The target was a thiamin biosynthesis protein from Campylobacter.

Target sequence: MLEVSLNGKILKLEYDMSVQEFLASLGFDMKFIALERDGEILAKTNWQDTMMSGGKRYEVVEFVGGG

Starting nanobody (both chains numbered sequentially): QVQLQESGGGLVQPGSSLRLSCAASGFTFDKYIMAWVRQAPGKGPEWVSSIAAKPFIEWYATSVKGRFSISRDNPSKTLYLQMNSLRPEDSAVYYCARQLSPRNEMNLDYRGQGTQVTVSS

Here is the predicted structure of the unmutated complex.
Amino acid sequence: MLEVSLNGKILKLEYDMSVQEFLASLGFDMKFIALERDGEILAKTNWQDTMMSGGKRYEVVEFVGGG
Amino acid sequence: QVQLQESGGGLVQPGSSLRLSCAASGFTFDKYIMAWVRQAPGKGPEWVSSIAAKPFIEWYATSVKGRFSISRDNPSKTLYLQMNSLRPEDSAVYYCARQLSPRNEMNLDYRGQGTQVTVSS
Repeated sequence: MLEVSLNGKILKLEYDMSVQEFLASLGFDMKFIALERDGEILAKTNWQDTMMSGGKRYEVVEFVGGG
Repeated sequence: QVQLQESGGGLVQPGSSLRLSCAASGFTFDKYIMAWVRQAPGKGPEWVSSIAAKPFIEWYATSVKGRFSISRDNPSKTLYLQMNSLRPEDSAVYYCARQLSPRNEMNLDYRGQGTQVTVSS
């Protein structure tokens, strides 16, 4: 059981999951977001292989992009 | 037709527990974030808790964290709110709602008619 901060909100994760699984489970449109962890960009190419880390601060930024 | 029907409210004493249920129909329940929102008389709506479509991620307003527990059963298309250690300030109409955005808990396109919870000594 993990707790992480997403955009200032504390989320409780029932099991370990990748960054990819986390974002997909919340229903983000993956084409139109960027993700920071503790102020550093996590590149999309790394999301599948990076696990969510308890106690870290995550920020999702949504932007308008081409489809 | 999207339909949400809340139940389980009532009049209880401080410190009591209640379990709210919400029956959903008319949409693919397991594709949506679901939320509980409450509204006390004379106040604006207040977000209480949300749970992801795959029910492994949940989050809470600070005022209820540690006391309330949200859950869902996707096969039965039912959302729940277990409310423990109830306080008079928890008194409100509680609404089950379909949430459109993980970042904005008040971005809701449908809600039910609500169920009244009253906590008084």

All structures and binding outcomes described here were computed predictions, not laboratory measurements.

## Mutant 1

Basically, mutating the binder's alanine 52 to valine and proline 55 to threonine, both in the CDR2 loop, pushed predicted binding nowhere. Neither this mutant nor the starting design could be placed reliably on the target, so no contacts explained the tie. The starting design remained the best design so far.

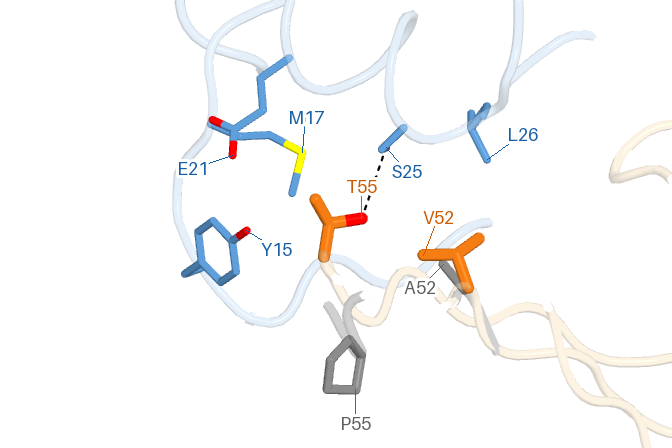
Proline 55 to threonine and alanine 52 to valine near target Tyr15, Ser25 and Leu26, with the old binder overlaid on the new pose (old side chains gray, new orange, target residues blue). Dashes in these pictures mark polar contacts in a single prediction; the text goes by what most predictions agree on, which may be fewer bonds.

## Mutant 2

On the matter of tryptophan 59 to proline in CDR2 and glutamate 105 to alanine in CDR3, predicted binding suffered. The pair removed an aromatic ring, a backbone hydrogen bond donor and a negative charge, but without a dependable pose the loss could not be traced to any one of them.

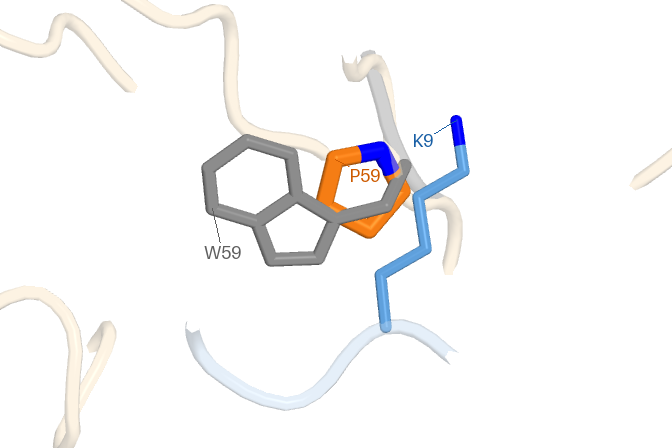
Tryptophan 59 to proline with target Lys9, the old binder overlaid on the new pose.

## Mutant 3

Introduced alone into the starting binder, tryptophan 59 to valine was a setback for predicted binding. The contacts remained uncertain, but this single mutation suggested that the large indole ring supplied something a small branched side chain could not.

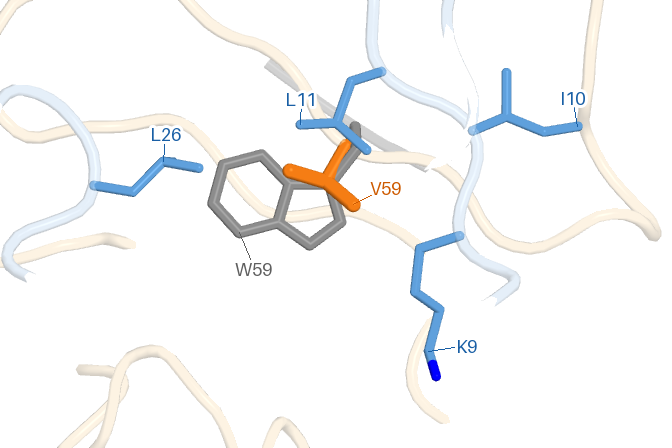
Tryptophan 59 to valine near target Lys9, Ile10, Leu11 and Leu26.

## Mutant 4

Mutating isoleucine 33 to serine in CDR1, along with tryptophan 59 to phenylalanine, pushed predicted binding downward. Position 59 stayed aromatic, although both positions lost nonpolar surface. With two mutations and no settled pose, the cost of each was unknown.

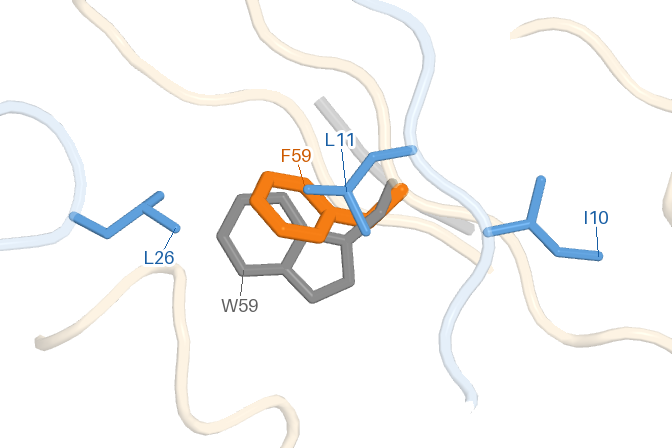
Tryptophan 59 to phenylalanine near target Ile10, Leu11 and Leu26.

## Mutant 5

With isoleucine 57 to threonine and tryptophan 59 to tyrosine, modelled binding suffered. Each mutation put a smaller, hydroxyl-bearing side chain into CDR2. The loop may have needed its hydrophobic bulk, though there were no trustworthy contacts against which to check that idea.

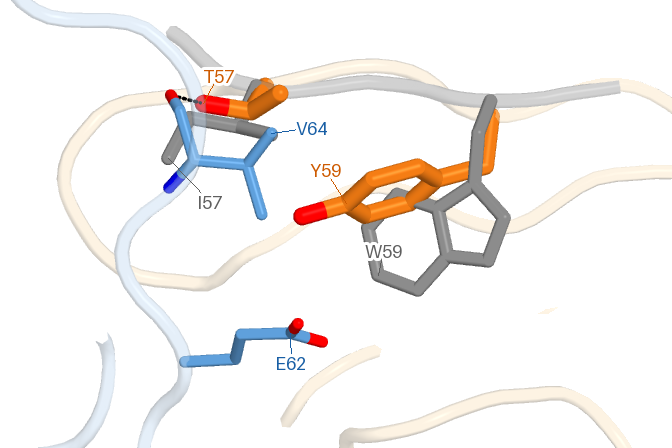
Isoleucine 57 to threonine and tryptophan 59 to tyrosine with target Glu62 and Val64, the old binder overlaid on the new pose.

## Mutant 6

Introduced by itself, isoleucine 57 to glutamine was a setback for computed binding. The binder's placement was again unresolved. Since the only change was from a branched hydrocarbon to a polar amide, position 57 appeared to prefer a nonpolar side chain.

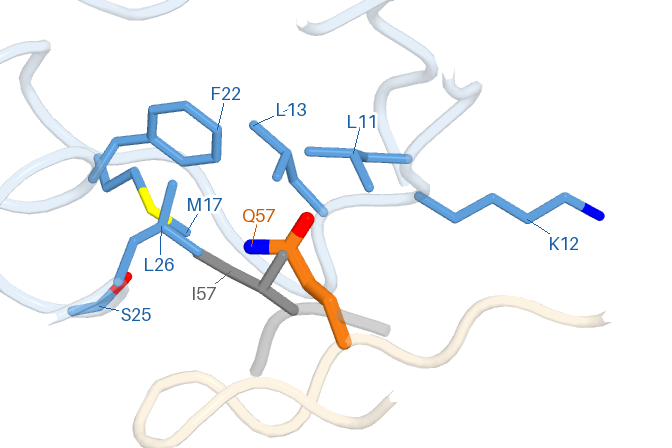
Isoleucine 57 to glutamine among target Leu11, Leu13, Met17, Phe22 and Leu26.

## Mutant 7

Basically, mutating glutamate 58 to leucine and tryptophan 59 to proline drove predicted binding downward. No reliable structure showed why. Both mutants containing Pro59 had now fared worse, so the result said little about leucine at the neighboring CDR2 position.

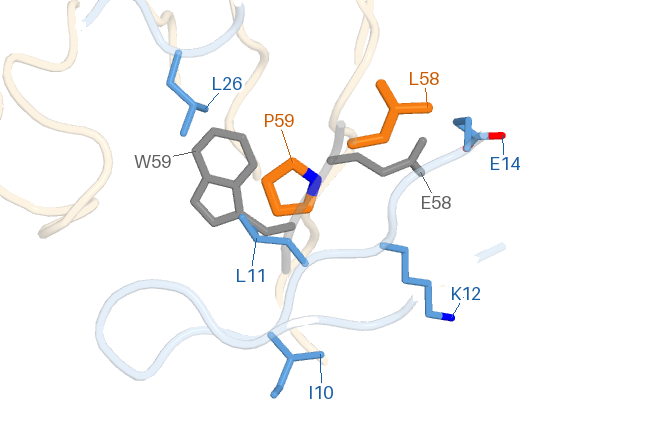
Glutamate 58 to leucine and tryptophan 59 to proline near target Leu11, Lys12, Glu14 and Leu26.

## Mutant 8

On the matter of alanine 53 to serine and isoleucine 57 to threonine, predicted binding suffered. Both made CDR2 more polar. The result agreed with the earlier glutamine at position 57, but contacts could not be assigned and Ser53 might also have contributed.

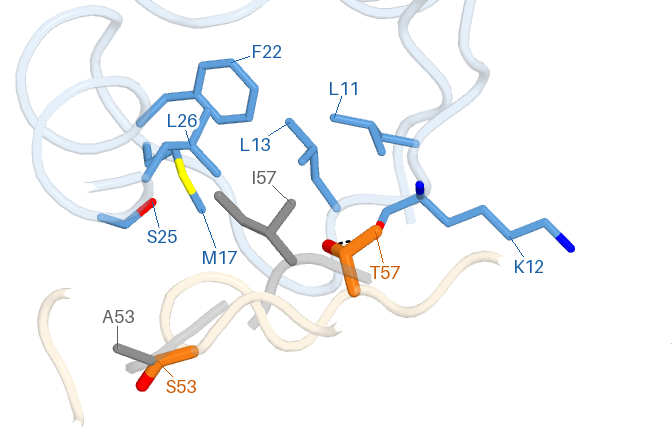
Isoleucine 57 to threonine and alanine 53 to serine near target Leu13, Phe22, Ser25 and Leu26.

## Mutant 9

Introduced together, glutamate 58 to aspartate and tryptophan 59 to leucine were a setback for modelled binding. Keeping one position acidic and the other hydrophobic was apparently not enough, although the uncertain pose offered no explanation. The starting design was still the best design so far.

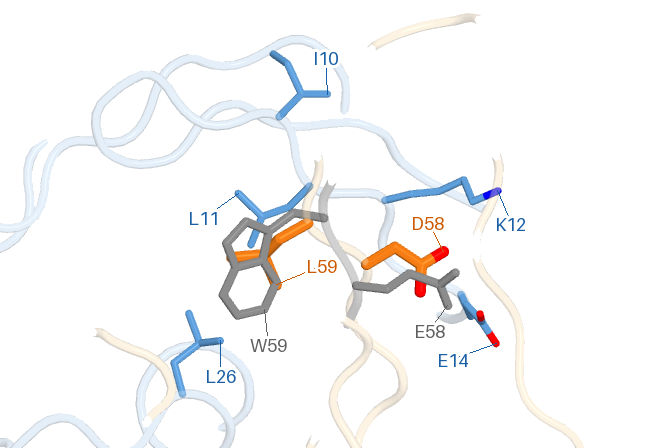
Glutamate 58 to aspartate and tryptophan 59 to leucine near target Leu11, Lys12, Glu14 and Leu26.

## Mutant 10

Mutating arginine 103 to leucine in CDR3 pushed predicted binding sharply upward. Whereas the design with Arg103 had no well-defined placement, Leu103 packed against target Leu6, Asn7 and Phe28 and made a backbone hydrogen bond to target Lys9.

Leucine probably suited this largely nonpolar patch because it could be buried cheaply, while arginine would have had to shed water and bring a positive charge near the target's lysine. This mutant became the best design so far, and Leu103 was carried forward.

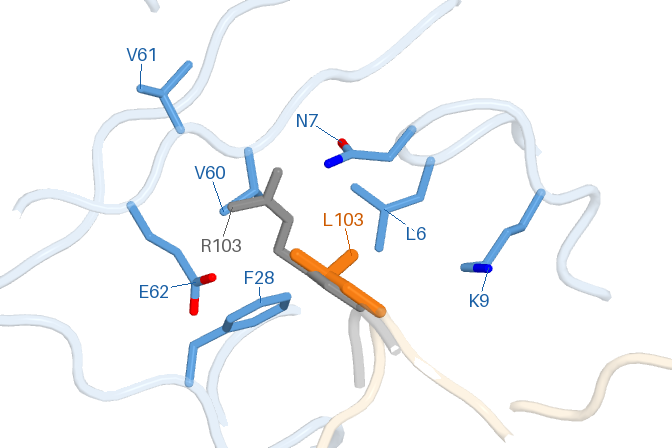
Arginine 103 to leucine among target Leu6, Asn7, Lys9, Phe28 and Glu62.

## Mutant 11

With glutamate 58 to threonine in CDR2 and asparagine 107 to leucine in CDR3, predicted binding improved. The binder's Glu58 had rested against target Lys12 and shared a backbone-to-backbone hydrogen bond with it, but had also sat close to the like charge of target Glu14. Thr58 kept the hydrogen bond while giving up the packing and the charge.

Relief of repulsion was therefore a plausible cause. Position 107 made no persistent target contact before or after, but its effect was not tested separately. Both mutations were carried forward.

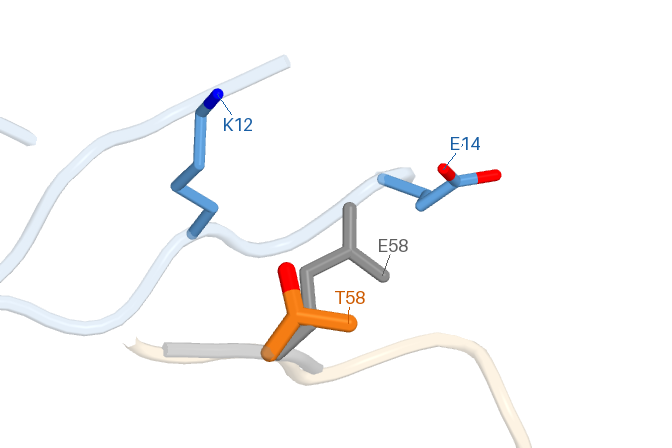
Glutamate 58 to threonine beside target Lys12 and Glu14.

## Mutant 12

Introduced into the best design so far, phenylalanine 56 to valine and isoleucine 57 to tryptophan were a severe setback for predicted binding. In CDR2, Phe56 had lain against target Glu14 and Tyr15, its backbone hydrogen-bonded to that of Glu14. Ile57 had nestled among target Leu11, Leu13, Met17, Phe22 and Leu26, a hydrophobic cluster spanning strand and helix.

The mutant could no longer be placed reliably and was not kept. Tryptophan may have been too large for the cluster, and valine too small to replace the phenyl ring, but the two effects could not be separated.

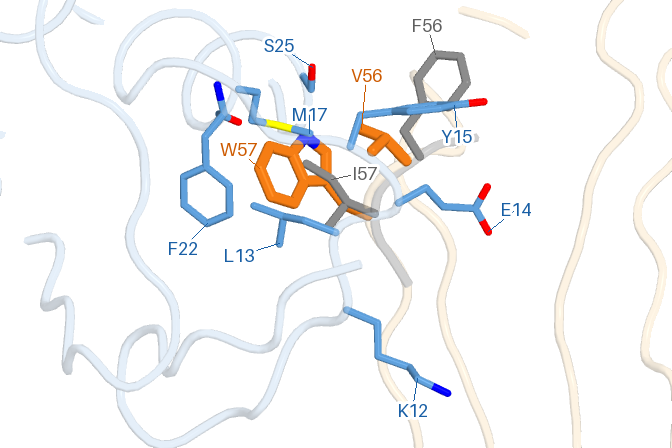
Isoleucine 57 to tryptophan and phenylalanine 56 to valine, overlaid on the earlier design's pose, near target Leu13, Glu14, Tyr15 and Phe22.

## Mutant 13

Basically, isoleucine 33 to phenylalanine in CDR1 pushed computed binding steeply downward. Ile33 had only grazed Leu26 on the target's helix. Phe33 packed against that leucine, but the binder's Trp59 lost its own contact with it. The new ring seemed to have displaced a more valuable interaction, and Ile33 was retained.

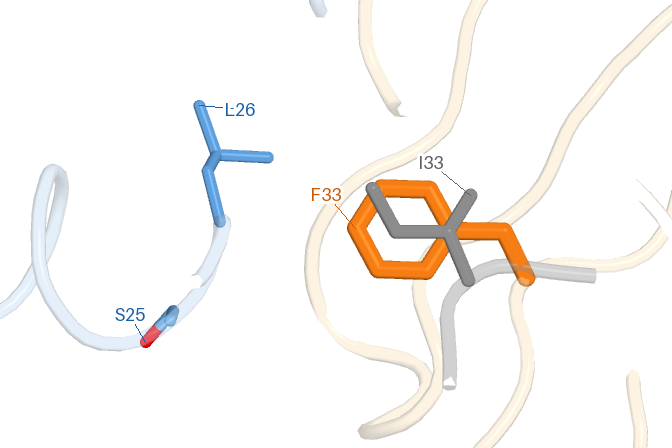
Isoleucine 33 to phenylalanine beside target Ser25 and Leu26.

## Mutant 14

On the matter of proline 55 to glycine and threonine 58 to serine, both in CDR2, predicted binding improved. The contacts did not explain the gain: position 55 still only brushed target Glu14, and position 58 kept its backbone hydrogen bond with target Lys12.

Glycine might have let the loop relax against the target, but neither mutation was tested alone. Both passed into the new best design so far.

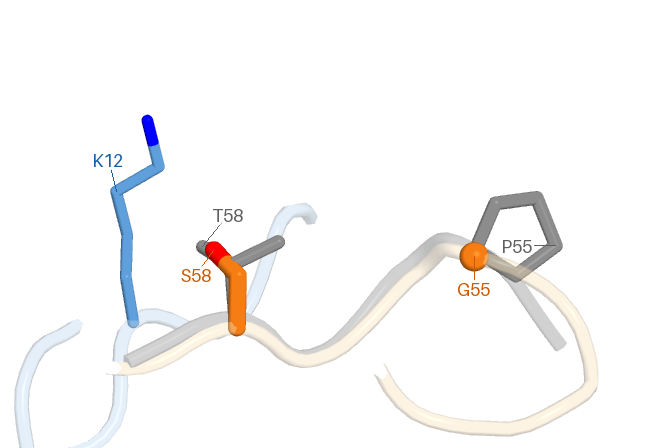
Threonine 58 to serine and proline 55 to glycine, shown with target Lys12.

## Mutant 15

Introduced into this binder, alanine 52 to leucine was a major setback for predicted binding. Ala52 had made only glancing contact with target Ser25 and Leu26. Leu52 packed against both, and the binder's Tyr60 gained contact with target Lys12. However, packing was lost between Phe56 and target Glu14, Trp59 and target Leu26, and Pro102 and target Phe28.

The longer side chain probably acted as a wedge that shifted the interface. The smaller valine had made little difference in Mutant 1, though alongside another mutation and with no defined interface to disturb. Ala52 was retained.

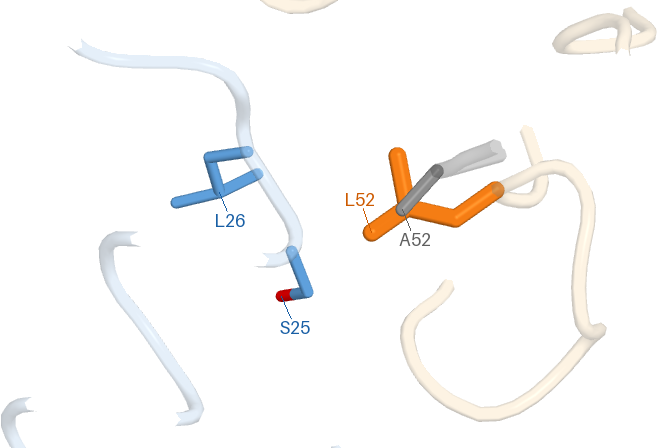
Alanine 52 to leucine beside target Ser25 and Leu26.

## Mutant 16

Mutating phenylalanine 56 to methionine and isoleucine 57 to glutamate pushed modelled binding far downward. Phe56 had covered target Glu14 and Tyr15, and Ile57 had occupied the hydrophobic cluster, whereas the mutant had no dependable pose. Burying a carboxylate among nonpolar residues was a likely penalty, although losing the aromatic ring could also have mattered. Neither mutation was kept.

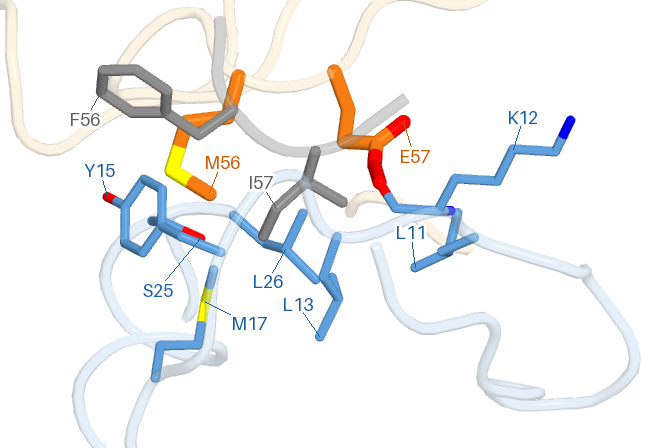
Isoleucine 57 to glutamate and phenylalanine 56 to methionine near target Leu11, Leu13, Tyr15, Met17 and Leu26.

## What the target wanted

The best design overall was Mutant 14, which was predicted to bind far better than the start. It carried proline 55 to glycine, glutamate 58 to serine, arginine 103 to leucine and asparagine 107 to leucine.

Final sequence: QVQLQESGGGLVQPGSSLRLSCAASGFTFDKYIMAWVRQAPGKGPEWVSSIAAKGFISWYATSVKGRFSISRDNPSKTLYLQMNSLRPEDSAVYYCARQLSPLNEMLLDYRGQGTQVTVSS

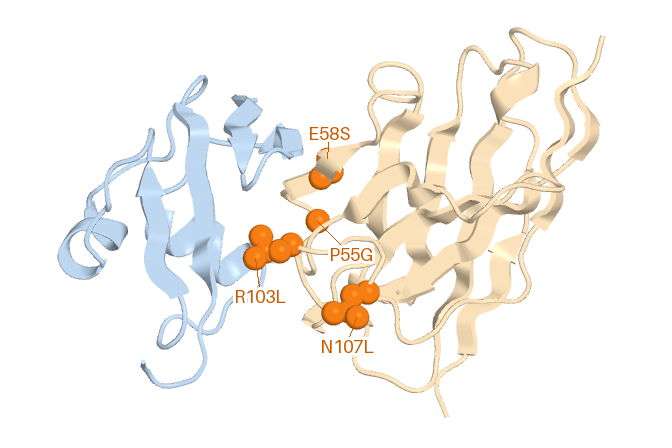
The whole final complex, with the target pale blue, the binder pale orange and side chains that differ from the start as orange spheres.

The predictions favored a hydrophobic interface edged by backbone hydrogen bonds. In CDR2, this meant an aromatic Phe56 against target Glu14 and Tyr15, an aliphatic Ile57 in the cluster between strand and helix, and a large Trp59 on target Leu11 and Leu26. The backbones of Phe56 and Ser58 paired with those of target Glu14 and Lys12, and a small, uncharged side chain appeared to suit position 58.

In CDR3, nonpolar Leu103 gave the only gain traceable to a single mutation, and in the final design it lay against target Asn7, Phe28 and Glu62. Beside it, Pro102 covered target Leu26 and Phe28. Salt bridges joined the binder's Glu105 to target Lys9 and framework Lys65 to target Glu3, though neither was tested in isolation.

The predictions disfavored arginine at position 103, polar residues at 57, smaller replacements for Trp59 and, less certainly, negative charge at 58. They also disfavored added bulk at positions 33 and 52, where phenylalanine and leucine, respectively, gained packing on the target's helix at the expense of contacts already in place.